# Editing a minibinder against a DUF3291 domain-containing protein

Target sequence: MPADRSPAYEVHYTWTPIQLLSGAVARRLVAFRVDHQGVTLGGAPAKYARQTAFVPWRDIEAVVLWQQKTAALSPMNYVGLRRRPGAPQLPGANSALSREQTGRLAPHIDHDVFLASRHINLWKLDRGRLAEALETFAPGVAVEEVSNT

Starting binder: DLKKIKEYAKELKKKNYSPEEYAVELKDVIEEFKKNGSSPEEEKLVQSILAEVFDEGLFLEIMSFLDKLMQ

Structure prediction before any mutation:
Amino acid sequence: MPADRSPAYEVHYTWTPIQLLSGAVARRLVAFRVDHQGVTLGGAPAKYARQTAFVPWRDIEAVVLWQQKTAALSPMNYVGLRRRPGAPQLPGANSALSREQTGRLAPHIDHDVFLASRHINLWKLDRGRLAEALETFAPGVAVEEVSNT
Amino acid sequence: DLKKIKEYAKELKKKNYSPEEYAVELKDVIEEFKKNGSSPEEEKLVQSILAEVFDEGLFLEIMSFLDKLMQ
């Protein structure tokens, strides 16, 4: 089977029992997708159309899994992309953040990676499925892991 | 109660505060939530609610100040 016919790795937002985030609609929304064309970074459920971004494989150098520690609440986990220099600006959640803001808020992550990142609080990333999808669709793209130390 | 937190945050957002002022107002709510034995999964839901209400950038700024206030 050619790679363009292989099954995608696709994850939807989980339903929340409290329905504060529009549970039924959120369960149908793609949070993260890896397919033969590239990677989809889902926007927040309430702002999905405005914040969802697609990045084609020609613009992707690596998938970056990173963490932001917090003292007040649980650590936040993110999935993001390191993209080639000159890749187009993404729509979405982080696009208005300045280099000063990201450097202060997450000094362990490059600004451009931060802008291409989404937290994964409302879904679960399967690292094995991600690795298989990357091997199938983009074997030159590595997974990089960065923790907040 | 997650619905209560969401409604409070929505009303608070209307006040056009600085991130630090938002953090001061949210501190007691977050402390009470944690005092009741919050789980990591419940805390992730609170983070998602606050990020949706305040947008990602403002949310992260608020959390940075909350971390300082709650240390």

All structures and binding effects described here are computed predictions, not measurements.

## E43Q/L45E/M70F

In the starting binder, the initial reference, E43Q/L45E/M70F was predicted to reduce binding. On helix 3, Q43 preserved the glutamate's contact with target L73 and its hydrogen bonding to target S74, while position 45 still only grazed the target near T16. On helix 4, F70 lay against target A72 as methionine had. Such similar contacts did not explain the decline.

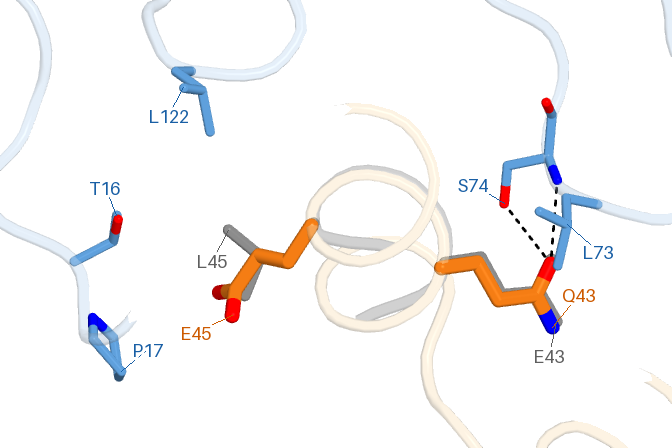
E43Q and L45E, with old side chains in gray and new ones in orange, beside target T16, P17, L73 and S74 in blue. The close-ups each come from a single predicted structure, whose polar contacts are dashed; some don't hold up in repeat predictions, and the text doesn't count them.

## S48N/G57P/S64Y

Once S48N/G57P/S64Y was introduced, the design became a tighter binder in the model. N48 rested on target L122 as serine had. On helix 4, glycine and serine had scarcely reached the target, whereas P57 met target A93 and Y64 lay against target R104 and L105. The ring of Y64 probably buried more surface, and proline may have steadied the start of the helix, although no edit was tested alone. This mutant became the reference.

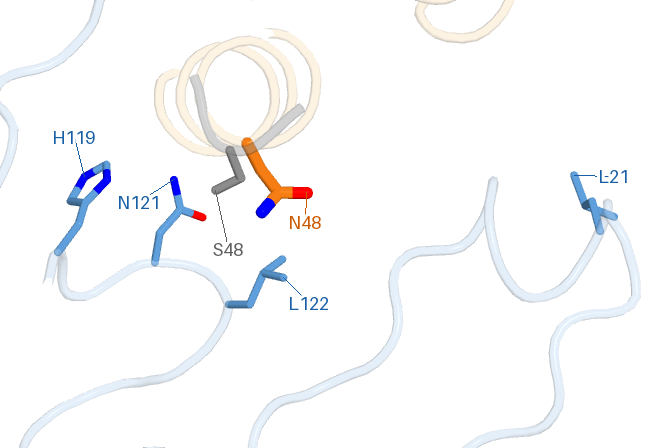
S48N with target L21, H119, N121 and L122.

## P57W/L60F/D67Y

The binder with P57W/L60F/D67Y was predicted to fall far short of the reference. It could not be placed reliably on the target, so its contacts were unknown. Previously, P57 had met target A93, L60 had fitted against target L105 and F114, and D67 had hydrogen-bonded to the target backbone at A71 and A72. Large aromatic groups at all these sites may have crowded helix 4 out of position.

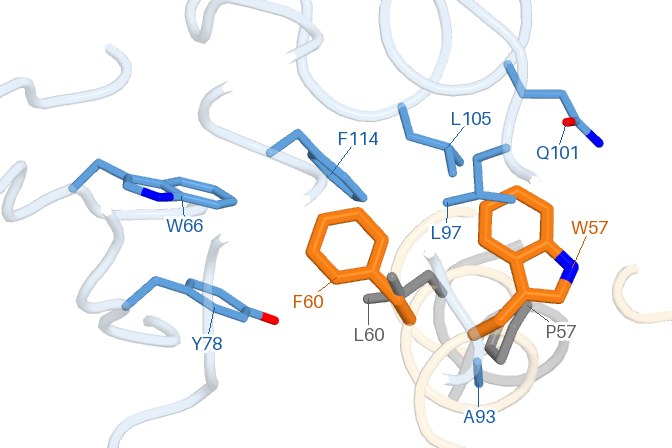
L60F and P57W with target A93, L97, L105 and F114.

## K34I/P40A/L60M/D67E

Carrying K34I/P40A/L60M/D67E, the binder was expected to engage the target much less readily. On helix 2, I34 touched target A72 and L73 but could not supply lysine's hydrogen bonds to the target backbone at A71 and A72. The longer E67 kept the bond to target A71 but not A72, and A40 lost proline's backbone bond to target S74. M60 retained leucine's partners, so weakened hydrogen bonding along this target loop seemed the likelier cause.

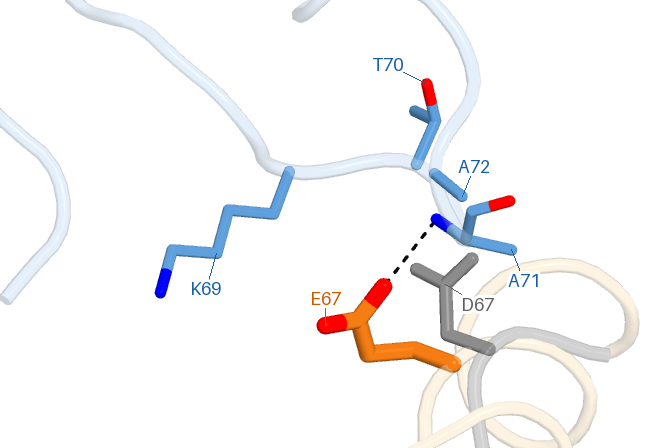
D67E with target K69, T70, A71 and A72.

## K3L/F59H/Y64R

If K3L/F59H/Y64R was made, binding was expected to be poorer. L3 gave helix 1 a new contact with target I18, and H59 stayed against target M76. However, R64 only brushed target R104, where tyrosine had covered both R104 and L105, and binder P40 and E43 lost their hydrogen bonds to target S74. Exchanging a ring for a positive charge beside a target arginine plausibly contributed.

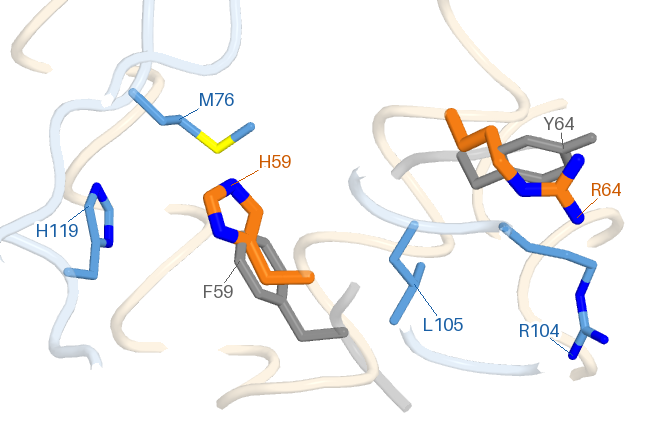
Y64R and F59H with target M76, R104, L105 and H119.

## L2V/E56Y/P57Y

In this binder, L2V/E56Y/P57Y sharply reduced predicted binding. No dependable complex emerged. In the reference, L2 had only skimmed target I18, but E56 had hydrogen-bonded to target N94 and, with P57, had lain against target A93. Adjacent tyrosines may have been too bulky for the place where helix 4 met this loop.

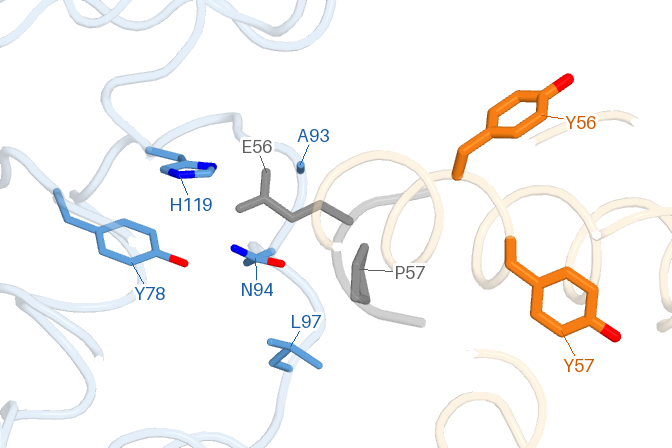
P57Y and E56Y, with the mutant laid onto the reference's pose, near target Y78, A93, N94 and L97.

## K3G/I30T/L60M

Once K3G/I30T/L60M was introduced, the modelled binder became much weaker. Position 3 had no lasting target contact before or after. T30 still met target L73, and M60 added target Y78 to leucine's partners, but binder K34 and K44 lost hydrogen bonds to target A71 and N121, respectively. Glycine may have loosened helix 1, threonine offered less nonpolar surface, and flexible methionine may have fitted less snugly; the contacts could not separate these possibilities.

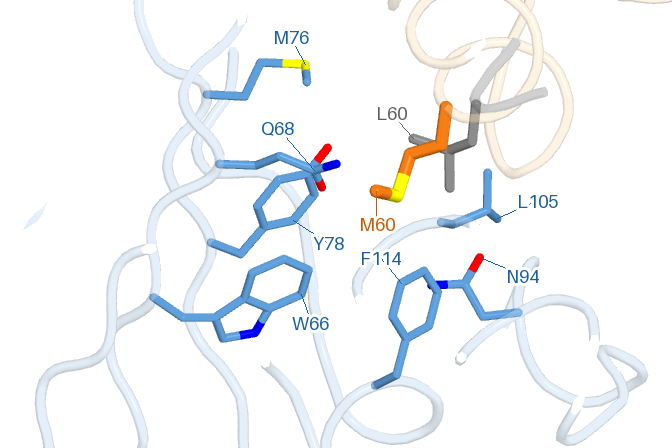
L60M with target M76, Y78, L105 and F114.

## K34L/P57I/M63A

The binder with K34L/P57I/M63A greatly underperformed the reference in the prediction. Its position on the target was uncertain. Leucine could not reproduce the side-chain hydrogen bonds from K34 to target A71 and A72, and alanine removed most of the side chain that had touched target T70 and L73. Both edits may have loosened the hold on that loop, while isoleucine replaced the compact proline beside target A93.

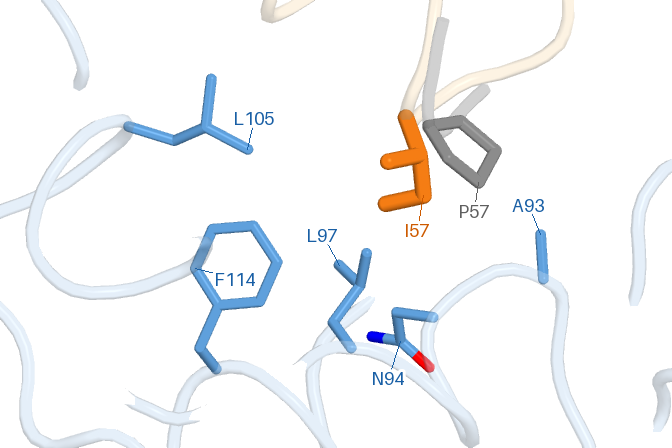
P57I with target A93, N94 and L97.

## K34W/V46L/P57V

With K34W/V46L/P57V in place, the design was predicted to bind far less readily. Packing became more extensive: L46 reached target L73 more fully, and V57 added target N94 and L97 to A93. Yet W34 lay on target A72 without lysine's hydrogen bonds, and the backbones of binder P40 and K44 lost their bonds to target S74 and N121. The added packing apparently could not make up for these polar interactions.

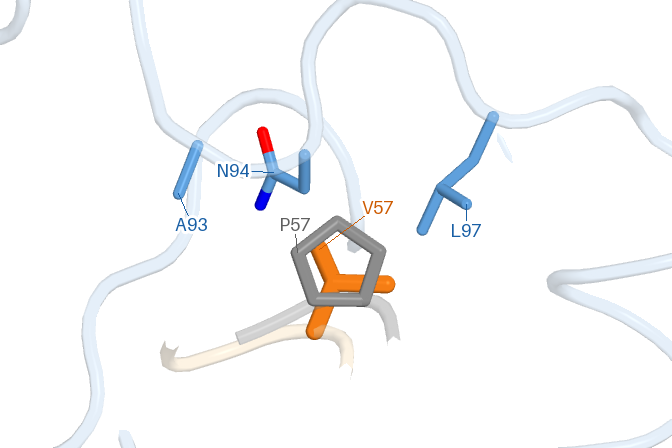
P57V with target A93, N94 and L97.

## E43I/Q47S/P57V

If E43I/Q47S/P57V was made, much poorer binding was expected. I43 still touched target L73 but gave up glutamate's hydrogen bonding to target S74. S47 kept its bond to that serine's backbone but, being shorter than glutamine, no longer reached target M76 or H119. V57 again spread across target A93, N94 and L97. A weaker attachment of helix 3 was a plausible cause, alongside the loss of proline.

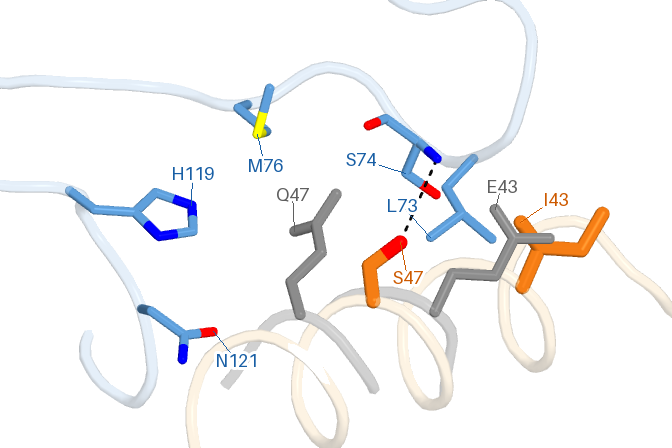
Q47S and E43I with target L73, S74, M76 and H119.

## K34D/V46I/D55N/D67G

In this binder, K34D/V46I/D55N/D67G cut computed binding severely. D34 and G67 made only glancing contact with target A72 and A71, whose backbone the old side chains had hydrogen-bonded. Neutral N55, in the loop before helix 4, lost the salt bridge to target K47. I46 gained packing against target L73, apparently too little to offset the missing polar anchors.

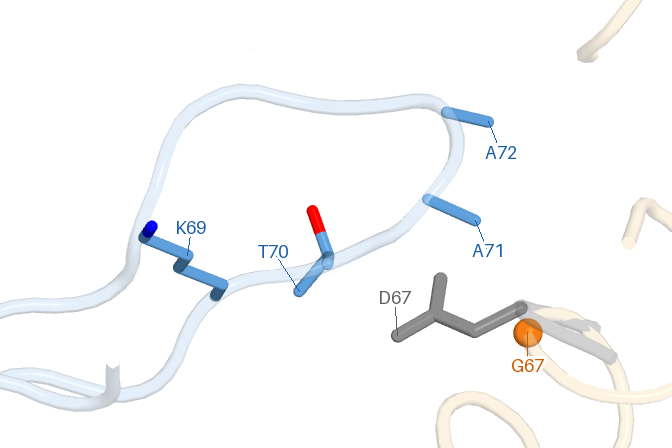
D67G with target K69, T70, A71 and A72.

## E43Q/P57L/Y64S

Once E43Q/P57L/Y64S was introduced, the design became a far weaker binder by prediction. Q43 maintained glutamate's interactions with target L73 and S74. L57 touched target L97 instead of A93, and S64 lost tyrosine's contacts with target R104 and L105. The helix 4 edits were therefore the stronger suspects, although binder Q47 also parted from target M76 and H119.

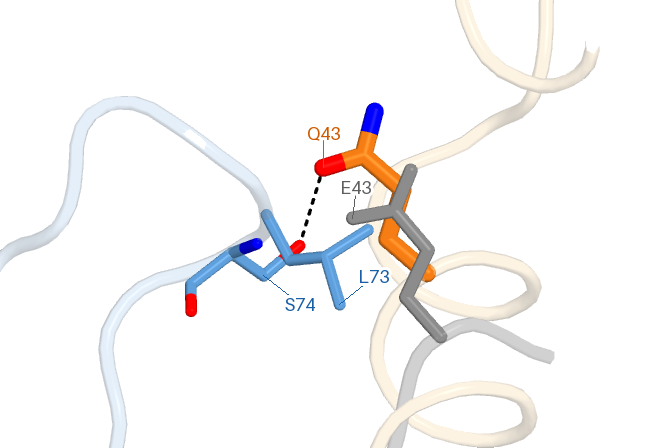
E43Q with target L73 and S74.

## E43Q/L45E/A51I/M63L

The binder with E43Q/L45E/A51I/M63L was predicted to outbind the reference. I51 reached target H119, which alanine had not, and binder Q47 and N48 gained hydrogen bonds to target N121 as K44 lost its own. Q43 kept the bond to the target S74 backbone, E45 stayed against target T16, and L63 retained target T70 but not L73.

E43Q/L45E had earlier appeared in a poorer mutant, which suggested that the larger nonpolar side chain at 51 mattered, though M63L and the changed background prevented firm attribution. This mutant became the reference, adding its edits to S48N/G57P/S64Y.

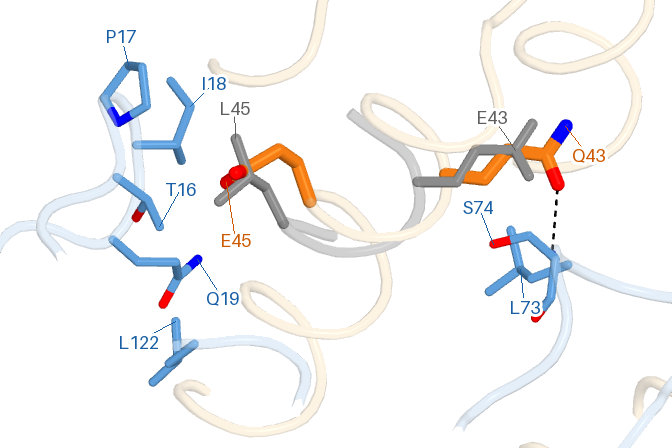
E43Q and L45E with target T16, I18, L73 and S74.

## L2Y/L60F/D67W

Bearing L2Y/L60F/D67W, the design was expected to bind much less readily than the new reference. The model gave no trustworthy arrangement for it. L2 had touched target I18, L60 had met target F114, and D67 had hydrogen-bonded to the target A71 backbone. As before, phenylalanine at 60 accompanied an aromatic residue at 67, suggesting that at least one site had little room for a ring.

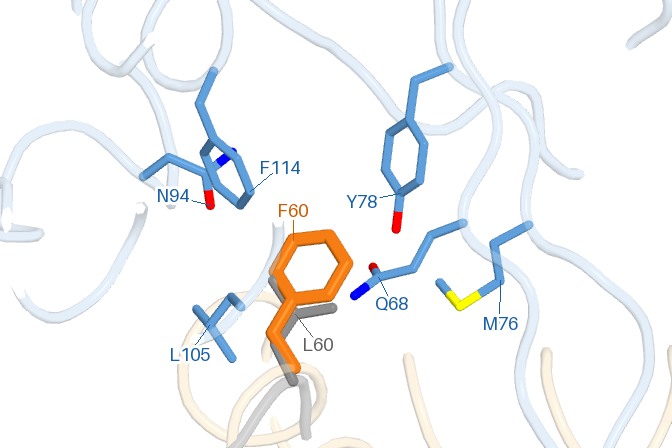
L60F with target M76, Y78, L105 and F114.

## K44S/E45L/P57H

If K44S/E45L/P57H was made, binding was predicted to be much poorer. The short S44 only grazed target N121, against which lysine had rested, while L45 remained on target T16. H57 kept target L97 but lost A93, and nearby binder E61 lost its hydrogen bond to target Q101 and its contact with L105. Histidine may have disturbed the seating of helix 4.

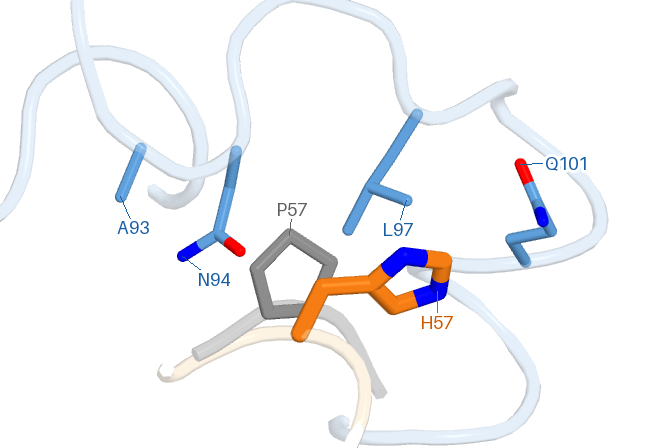
P57H with target A93, N94, L97 and Q101.

## E56D/Y64H/L66K/M70D

In this binder, E56D/Y64H/L66K/M70D greatly lowered predicted binding. With no reliable placement, only the old contacts offered clues. Aspartate shortened the side chain that had hydrogen-bonded to target N94, and histidine offered a smaller, more polar ring to target R104 and L105. K66 and D70 put charges where nonpolar residues had bordered target A72. Any of these could have weakened the hold of helix 4.

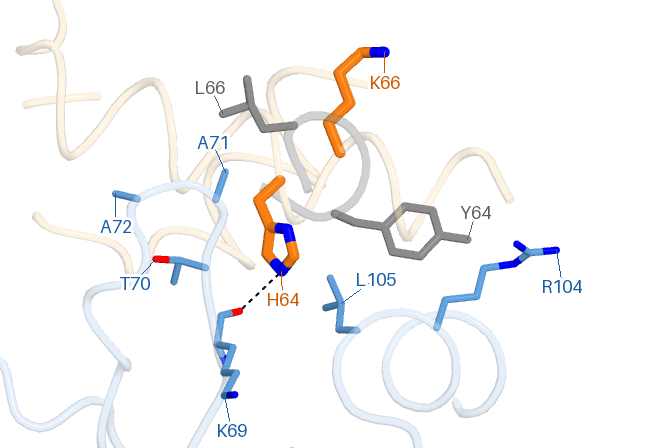
Y64H and L66K with target A71, A72, R104 and L105.

## E45L/P57I/Y64S

Once E45L/P57I/Y64S was introduced, the binder's computed affinity fell steeply. L45 stayed on target T16, and I57 added target N94 to proline's partners. S64 again lost contact with target R104 and L105, and binder Q47 lost its hydrogen bond to target N121. The result supported a role for tyrosine, although both mutants containing Y64S also lacked P57.

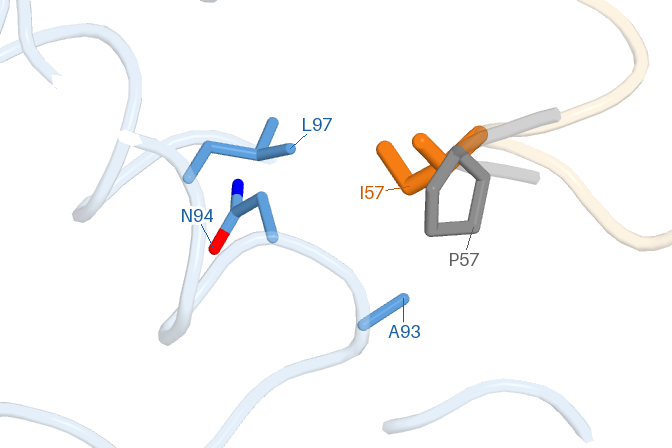
P57I with target A93, N94 and L97.

## E45K/N48M/E56Q/M70V

The binder with E45K/N48M/E56Q/M70V was predicted to trail the reference by a wide margin. K45 left target T16. M48 spread over target W15, H119, N121 and L122 but sacrificed asparagine's hydrogen bond to N121, and Q56 touched target N94 without glutamate's bond. V70 added target A71 to A72. Broader packing again seemed a poor exchange for hydrogen bonding.

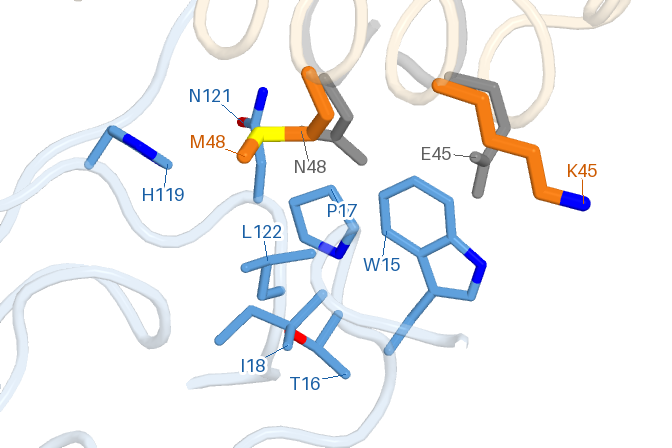
N48M and E45K with target W15, T16, H119, N121 and L122.

## I51V/E61A/Y64K/L66A

With I51V/E61A/Y64K/L66A, the design bound far less readily in the model. The smaller V51 fell short of target H119, and A61 lost glutamate's salt bridge to target R104 and hydrogen bond to target Q101. K64 hydrogen-bonded to the target L105 backbone but no longer covered R104, while position 66 remained marginal. Removing an acid and adding a base near that arginine was probably unfavorable, and binder L60 also lost target F114.

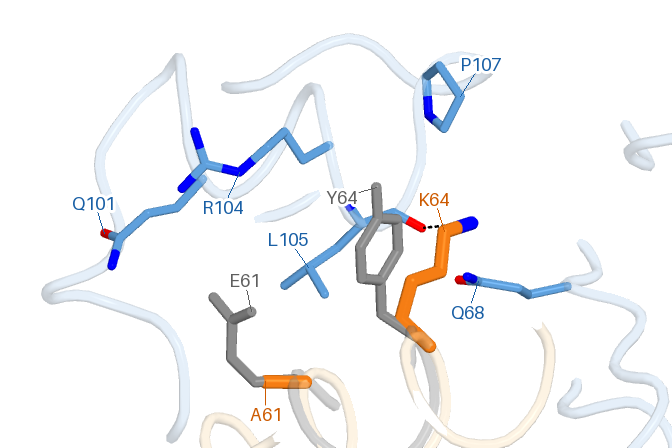
Y64K and E61A with target Q101, R104 and L105.

## The resulting design and the target's preferences

The best design combined S48N/G57P/S64Y with E43Q/L45E/A51I/M63L. It was predicted to bind far better than the starting binder, and its interface was modelled with confidence.

Final binder: DLKKIKEYAKELKKKNYSPEEYAVELKDVIEEFKKNGSSPEEQKEVQNILIEVFDEPLFLEILYFLDKLMQ

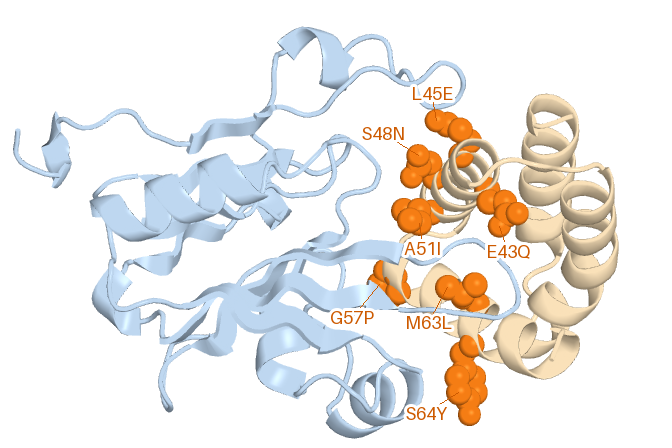
The whole final complex, with the target in pale blue, the binder in pale orange and side chains that differ from the start as orange spheres.

Because edits always came in groups, the preferences of individual positions remained inferences. Along the target loop from T70 to S74, the predictions favored side chains able to hydrogen-bond to backbone, namely binder K34, Q43, Q47 and D67, with nonpolar I30, L63 and M70 packed alongside. Further along helix 3, they favored an amide at 48 facing target N121 and isoleucine at 51 reaching target H119. In the following loop, binder D55 complemented target K47.

On helix 4, the predictions favored E56 bonded to target N94, proline at 57 beside target A93 and L97, and leucine at 60 against target F114. Around target R104 and L105, they favored an acid at 61 and tyrosine at 64. Every mutant that replaced binder K34, P57, L60, Y64 or D67 fared worse. The predictions thus argued against bulky rings at 57, 60 and 67, positive charge near target R104, and giving up hydrogen bonds merely to add nonpolar contact.